# Minibinder design against an SPP1 family predicted phage head-tail adaptor

Target, from Alphaproteobacteria: MAEFIDPGKLRTELSLQQSGSQRDDLGGQVENWAEIATVFAMIEPISAQSLAGADQAQQAVSHRITMRWRDGVASGMRFAGQGRVFGIVTVHDPDETGRYLVCRTLEGKP

Starting minibinder, 75 residues: HKYTVDEIIKIVKELLKGKFIIKKIEPKERKGREVLDLYAYRLDSKKSHYSQVFGIFLDDNPDEVDQLKEFLKNQ

Predicted structure:
């Protein structure tokens, strides 16, 4: 389903991050997130109605984050900014033009 | 009305002037189409300048210039 995307709404600056190493041998779990890039995005909550129309049996999501296309955005990465974090669940091209990416994300605890 | 590649580069540099510093303009292929990827960072940013901020598809370049203008409007 194609969506109109207003590039003027892509004004929230977010850090795109990728998970690093796993558990350290001396402590508990270690979460290491490396910043890959800064992106300019639009953040939209996903309604319960929209989740019911999607394949929600697969994964939970909370926000749709829209940005201009860039290489290297993949599931398992996250966005961070303004004291919030959003784990990327899926990534798709919303209108198949190669201009944008829409990331379905799940907001996590800081 | 279509722009040449040289005209697009000139327009992009003028449009970003005063808001972004251009790191590079890189020709690539995306979806079987020729695109110029713009790498830049904001002049007033205190963050890393590690951004791919826009791409101009050469086969649709008047519309892409308009899209870039809209993106820049709120930056």
């Amino acid at each position: 389903m194609a969506e109109f995307i207003d590039p003027g709404k892509l004004r929230t600056e977010l850090s795109l991050q990728q998970s690093g190493s796993q558990r350290d041998d001396l402590g508990g779990q270690v979460e290491n997130w490396a910043e890959i890039a800064t992106v300019f995005a639009m953040i939209e909550p996903i309604s319960a109605q929209s989740l019911a129309g999607a394949d929600q049996a697969q994964q939970a999501v909370s926000h749709r984050i829209t940005m201009r296309w860039r290489d290297g955005v993949a599931s398992g990465m996250r966005f961070a900014g303004q004291g919030r974090v959003f784990g990327i669940v899926t990534v798709h091209d919303p209108d198949e033009t190669g201009r944008y990416l829409v990331c379905r994300t799940l907001e996590g605890k800081p | 009305h279509k722009y040449t590649v040289d005209e697009i580069i000139k327009i992009v540099k003028e449009l970003l002037k005063g808001k972004f510093i251009i790191k590079k303009i890189e020709p690539k292929e995306r979806k079987g189409r020729e695109v110029l990827d713009l790498y830049a960072y904001r002049l007033d940013s205190k963050k890393s300048h590690y951004s791919q901020v826009f791409g101009i598809f050469l086969d649709d370049n008047p519309d892409e210039v308009d899209q870039l203008k809209e993106f820049l409007k709120n930056q």

The site on the target combines a hydrophobic patch (Pro7, Leu10, Phe40), a strand with exposed backbone around Thr38, a largely charged stretch from Arg68 to Asp71, and a loop from Asp93 to Arg99. The binder meets it with three strands, their adjoining loops and its second helix.

All structures and rankings here express a prediction model's assessment, and none is measured at the bench. Each design is made from the best one so far, called the reference, and compared with it. Replacements are always in the binder, and target residues are marked as such.

## 1. Phe57Asn + Glu70Met

This pair ranks worse than the starting design and is dropped. On strand 3, Phe57 lies against target Gly98 and Arg99, whereas asparagine offers only a hydrogen bond to the backbone of target Thr97. In helix 2, Met70 still touches target Pro7 and removes a negative charge near target Asp6. Binder Val53 and Phe54 also lose their packing, so lost hydrophobic contact may outweigh the charge relief.

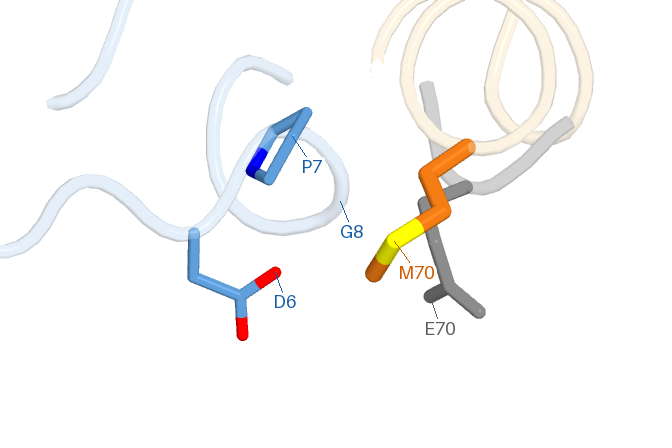
Glu70Met near target Asp6, Pro7 and Gly8, with the old side chain gray, the new one orange and target residues blue. Here and below, any dashes link polar atoms that lie close in one sampled model; only those that persist from model to model count as bonds in the text.

## 2. His49Thr + Glu64Asp

The design ranks better and becomes the reference. Loop residue His49 has no steady contact, while threonine grazes the target strand from Glu35 to Thr38. In helix 2, the shorter Asp64 keeps the salt bridge to target Arg99 but gives up the one to target Arg68. A compact residue may suit the strand, though these contacts do not clearly explain the gain.

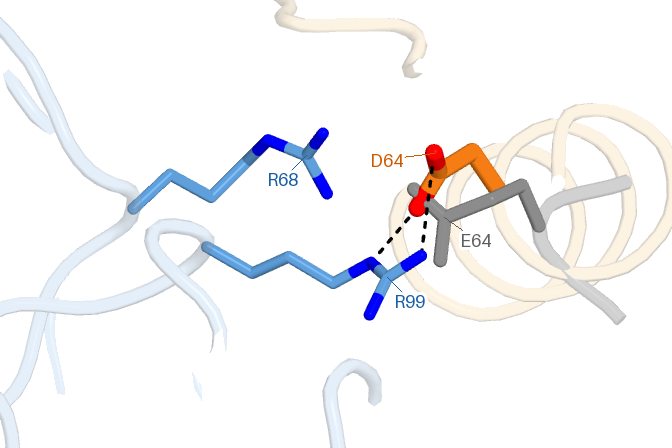
Glu64Asp beside target Arg68 and Arg99.

## 3. Arg30Ala + Arg42Tyr + Asp60Pro + Phe71Met

The predicted loss is large, and the reference stays. In the reference, Arg30 (strand 1) rests on target Trp69 and Gly98, Arg42 (strand 2) pairs with target Glu13, Asp60 (a loop) pairs with target Arg99, and Phe71 (helix 2) covers the hydrophobic patch. The variant cannot be placed reliably, so its contacts are unknown, and no single replacement can be blamed.

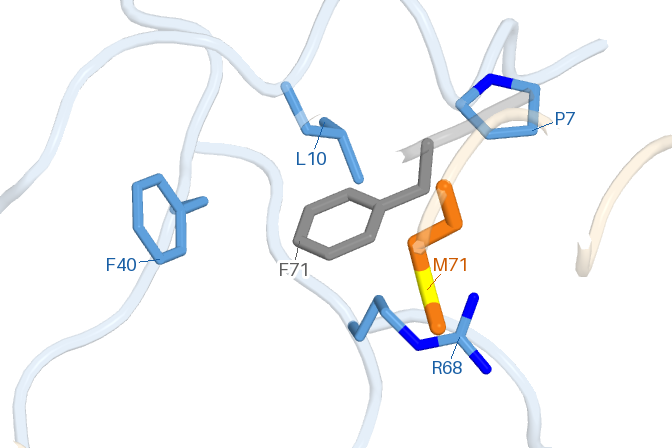
Phe71Met, overlaid on the reference pose, with target Pro7, Leu10, Phe40 and Arg68.

## 4. Lys28Glu + Lys31Ile + Arg42Gln

This design underperforms badly in silico and is set aside. Lys28 on strand 1, Lys31 in the following loop and Arg42 form salt bridges with target Asp71, Asp93 and Glu13, respectively. No dependable binding mode emerges for the variant, plausibly because these positive charges are removed or reversed.

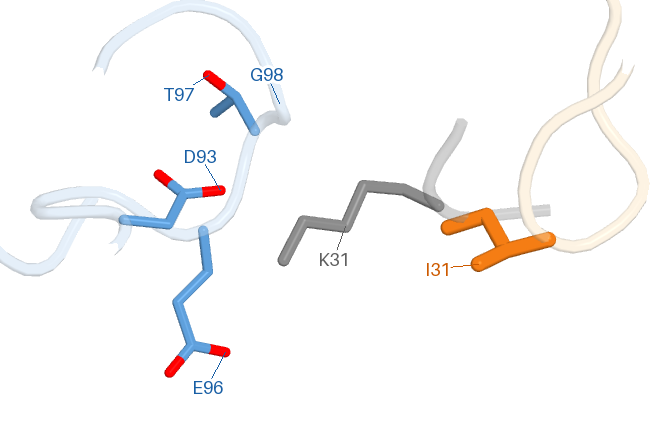
Lys31Ile, overlaid on the reference pose, with target Asp93, Glu96, Thr97 and Gly98.

## 5. Tyr50Ser + Gln52Tyr + Val53Lys

Predicted affinity is lower, so the reference is unchanged. Loop residue Ser50 hydrogen-bonds to target Thr38, and Tyr52 on strand 3 leans on target Phe40, where the old residues make only light contact. Lys53 keeps valine's contact with target Arg70 and also reaches target Trp69. These additions do not explain the loss, though binder Gln75 does give up its hydrogen bond to the backbone of target Leu10.

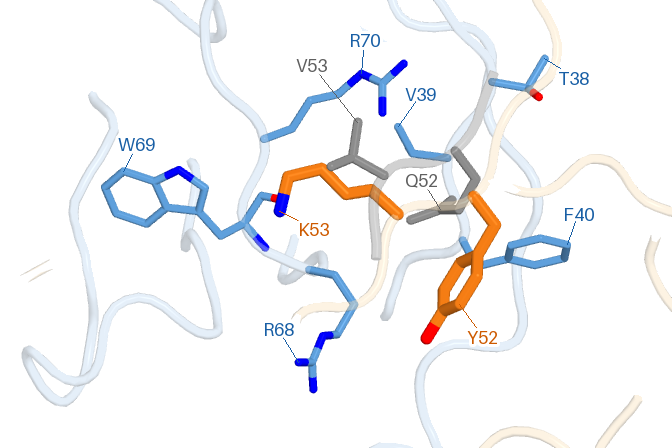
Gln52Tyr + Val53Lys with target Thr38 to Phe40 and Arg68 to Arg70.

## 6. Asp37Ser + Tyr50Leu + Phe57Tyr

The combination ranks far worse and is discarded. Ser37 removes a strand 2 acid near target Asp71, Leu50 replaces a ring that only brushes target Thr38, and Tyr57 adds a hydroxyl to the ring lying on target Gly98 and Arg99. That hydroxyl may fit poorly, but the modelled complex is too uncertain to tell.

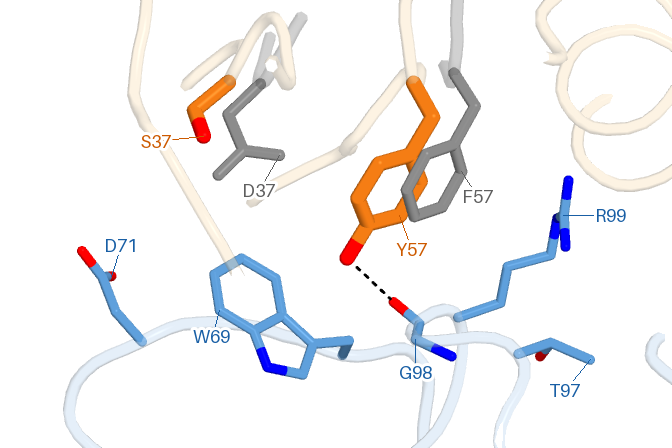
Phe57Tyr + Asp37Ser with target Trp69, Asp71 and Thr97 to Arg99.

## 7. Arg30Lys

This replacement is predicted to be severely damaging, and Arg30 stays. Lysine preserves the charge, yet the binder no longer has a well-defined position. Arginine's flat guanidinium group probably supplies a fit against target Trp69 and Gly98 that an amine cannot.

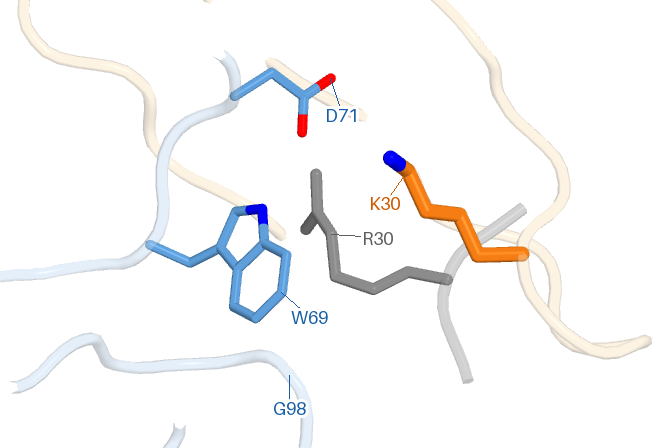
Arg30Lys, overlaid on the reference pose, with target Trp69, Asp71 and Gly98.

## 8. Arg30Ser

Serine also ranks far worse and is not kept. It is presumably too short to cover target Trp69 and Gly98, and again no reliable pose results. Together with design 7, this suggests that the position needs both arginine's reach and its shape.

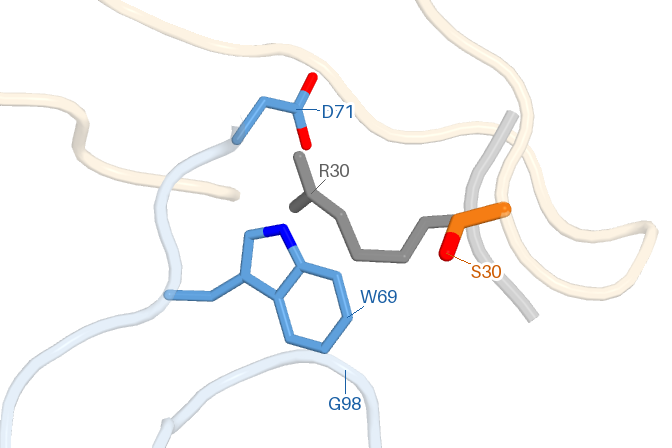
Arg30Ser, overlaid on the reference pose, with target Trp69, Asp71 and Gly98.

## 9. Gly55Tyr + Phe57Thr

Predicted affinity is much lower, and the reference holds. On strand 3, Gly55 sits lightly against target Arg68, where a bulky ring may not fit. Threonine probably cannot cover target Gly98 and Arg99 as Phe57 does. Without a trustworthy pose, both explanations remain open.

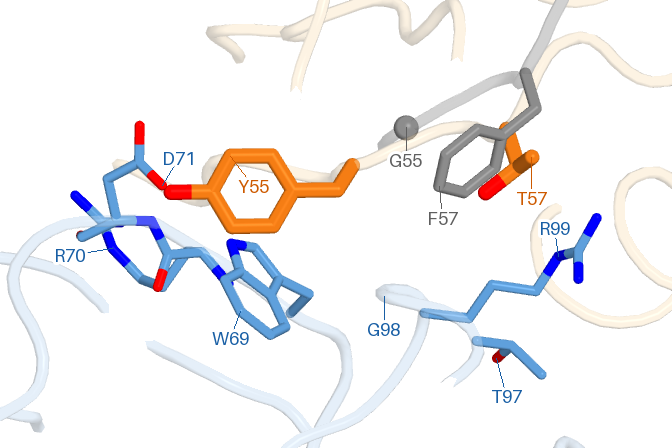
Gly55Tyr + Phe57Thr, overlaid on the reference pose, with target Trp69 to Asp71 and Thr97 to Arg99.

## 10. Lys28Glu + Thr49Val + Ser51Lys + Gln75Asn

These replacements bring a large predicted loss and are dropped. In the reference, Thr49 and strand 3 residue Ser51 skim target Thr38, while terminal Gln75 reaches target Leu10 and Phe40. The variant's placement is uncertain. As in design 4, Glu28 puts an acid where lysine pairs with target Asp71, making repulsion a possible cause.

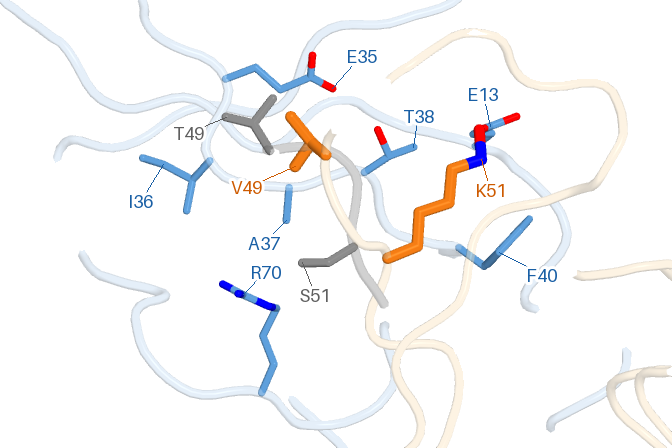
Ser51Lys + Thr49Val with target Glu13, Glu35 to Thr38, Phe40 and Arg70.

## 11. Asp63Arg

The design outperforms the reference in silico and takes its place. In helix 2, Asp63 has no steady contact in the reference, and arginine comes close to the like-charged target Arg99, which hardly explains a gain. The benefit may be indirect: binder Asp64 now forms a salt bridge with target Arg68, and binder Gln52 settles against target Arg70.

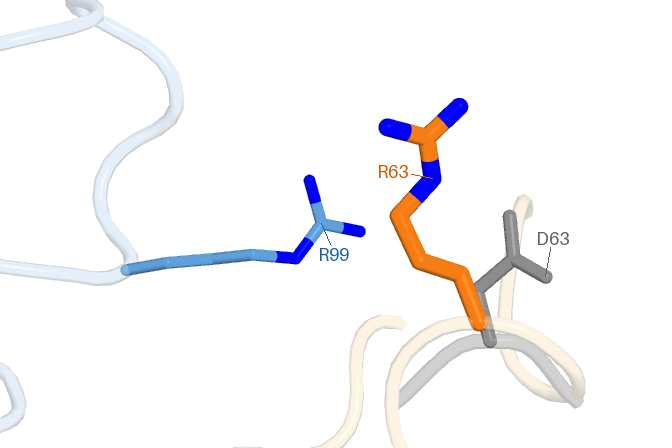
Asp63Arg beside target Arg99.

## 12. Lys31Leu + Tyr50Phe + Arg63Asp

This set ranks far worse and is not carried forward. Leu31 still touches target Thr97 but loses lysine's salt bridge to target Asp93 and its packing against target Glu96 and Gly98. Phe50 lies more closely on target Thr38 and Phe40, while binder Thr49 loses its hydrogen bond to target Thr38. Asp63 makes no steady contact. Both the missing lysine and the reversal of design 11 probably contribute.

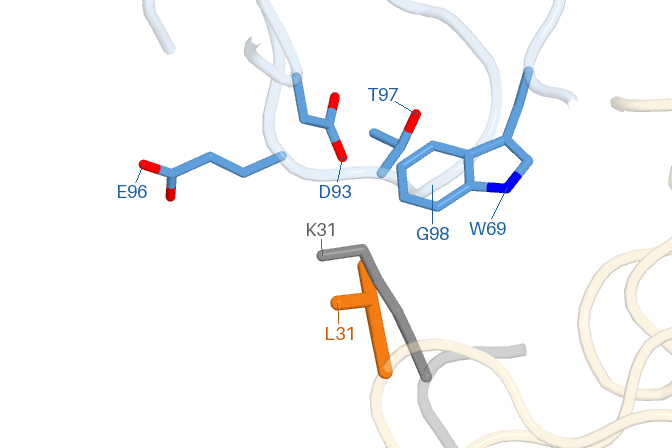
Lys31Leu with target Trp69, Asp93 and Glu96 to Gly98.

## 13. Leu43Lys + Tyr50Leu + Gln52Leu + Asp64Glu

The result is a steep predicted loss, leaving the reference in place. Loop position 43 has no steady contact either way, and Glu64 keeps the salt bridges to target Arg68 and Arg99. Both new leucines merely graze target Thr38, and position 52 leaves target Arg70. Hydrogen bonds vanish from binder Thr49 and Ser51 to target Thr38, and from binder Gln67 to target Arg68, which may account for the drop.

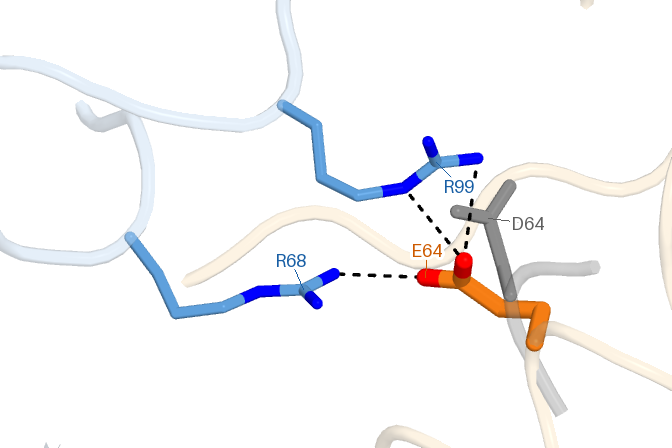
Asp64Glu beside target Arg68 and Arg99.

## 14. Lys2Asn + Tyr50Pro + Ser51Ala + Gln67Glu

Together these are predicted to be advantageous, giving a new reference. Position 2, near the N terminus, makes no steady contact before or after. Pro50 forms a backbone-to-backbone hydrogen bond with target Thr38, perhaps because proline stiffens the loop, while Ala51 gives up serine's bond to that residue. In helix 2, Glu67 turns a hydrogen bond with target Arg68 into a salt bridge and keeps its bond to target Tyr100. Binder Arg63 also pairs with target Asp95. Backbone pairing and charge matching may both help.

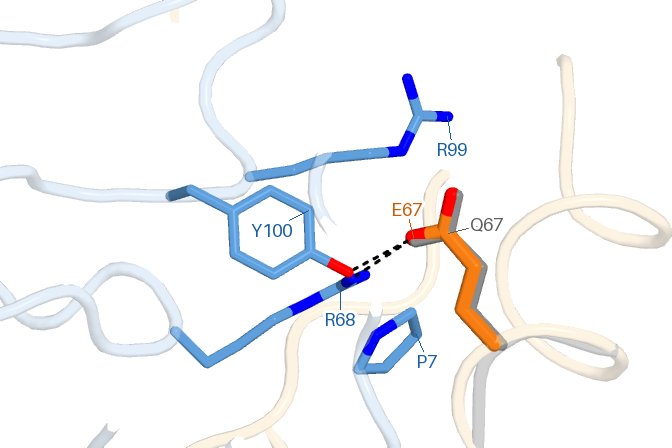
Gln67Glu with target Pro7, Arg68, Arg99 and Tyr100.

## 15. Gln52Val + Phe54Gly + Gly55Asn

Predicted affinity is higher, and this strand 3 variant becomes the reference. Position 52 moves from target Phe40 to target Arg68, apparently taking over the packing that Phe54 provided. Where Gly55 bonds to target Arg68 through its backbone, Asn55 hydrogen-bonds to both that arginine and the backbone of target Trp69. Binder Arg30 and Ser45 also gain hydrogen bonds, suggesting a better fit overall.

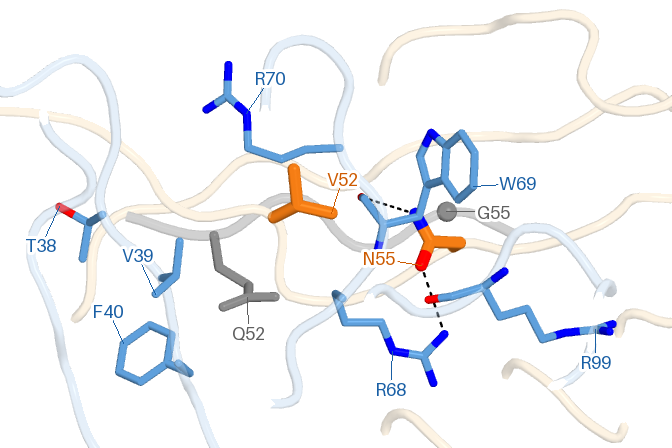
Gln52Val + Gly55Asn with target Thr38 to Phe40, Arg68 to Arg70 and Arg99.

## 16. Asp6Lys + Lys47Ser

The pair is predicted to be tolerated, ranking about level with the reference, which is retained. Binder position 6, in helix 1, has no steady contact with either side chain. Loop residue Lys47 lies along target Glu13 to Ser15 and Thr38, whereas serine hydrogen-bonds to target Glu35 and Thr38, seemingly an even trade.

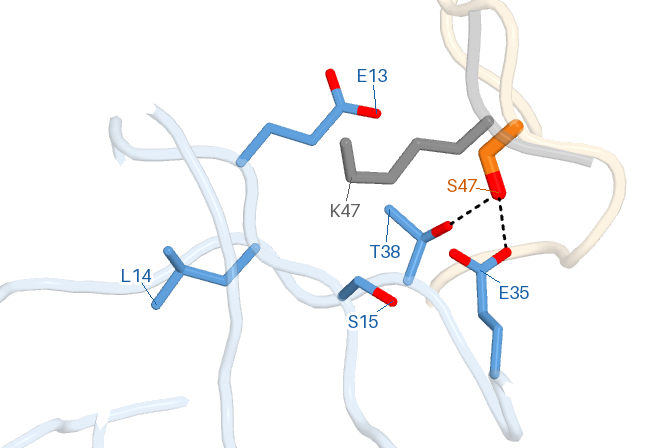
Lys47Ser with target Glu13 to Ser15, Glu35 and Thr38.

## The best design

Design 15 is the best overall, ranking far better than the start with a confidently predicted interface. It accumulates the replacements of designs 2, 11, 14 and 15.

Final sequence: HNYTVDEIIKIVKELLKGKFIIKKIEPKERKGREVLDLYAYRLDSKKSTPAVVGNIFLDDNPRDVDELKEFLKNQ

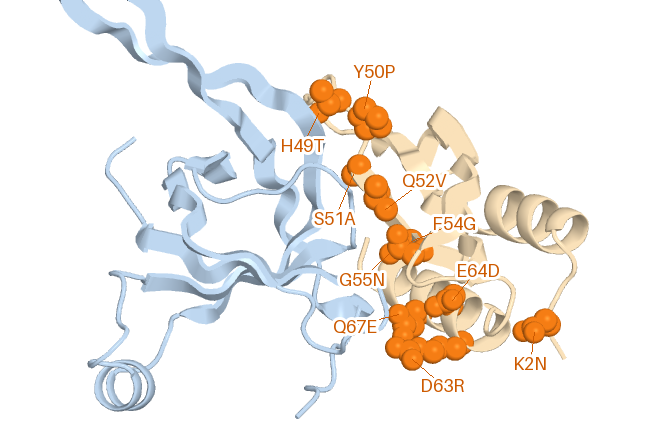
The final complex, with the target pale blue, the binder pale orange and side chains that differ from the start as orange spheres.

## What the target wants from a binder

The predictions most clearly favor arginine at binder position 30, against target Trp69 and Gly98, and arginine over aspartate at 63. Only these positions are tested alone.

Combined replacements suggest keeping Lys28 and Lys31 opposite target Asp71 and Asp93, and acids at 60, 64 and 67 facing target Arg99 and Arg68. They also favor Phe57 on the target loop, Phe71 on the hydrophobic patch and Arg42 beside target Phe40. Compact residues suit the center: Thr49, Pro50 and Ala51 along target Thr38, then Val52, Gly54 and a hydrogen-bonding Asn55 around target Arg68.

The predictions argue against replacing Arg30, even with lysine, and less directly against removing the positive charges at 28 and 31, altering Phe57 or placing a large ring at 55.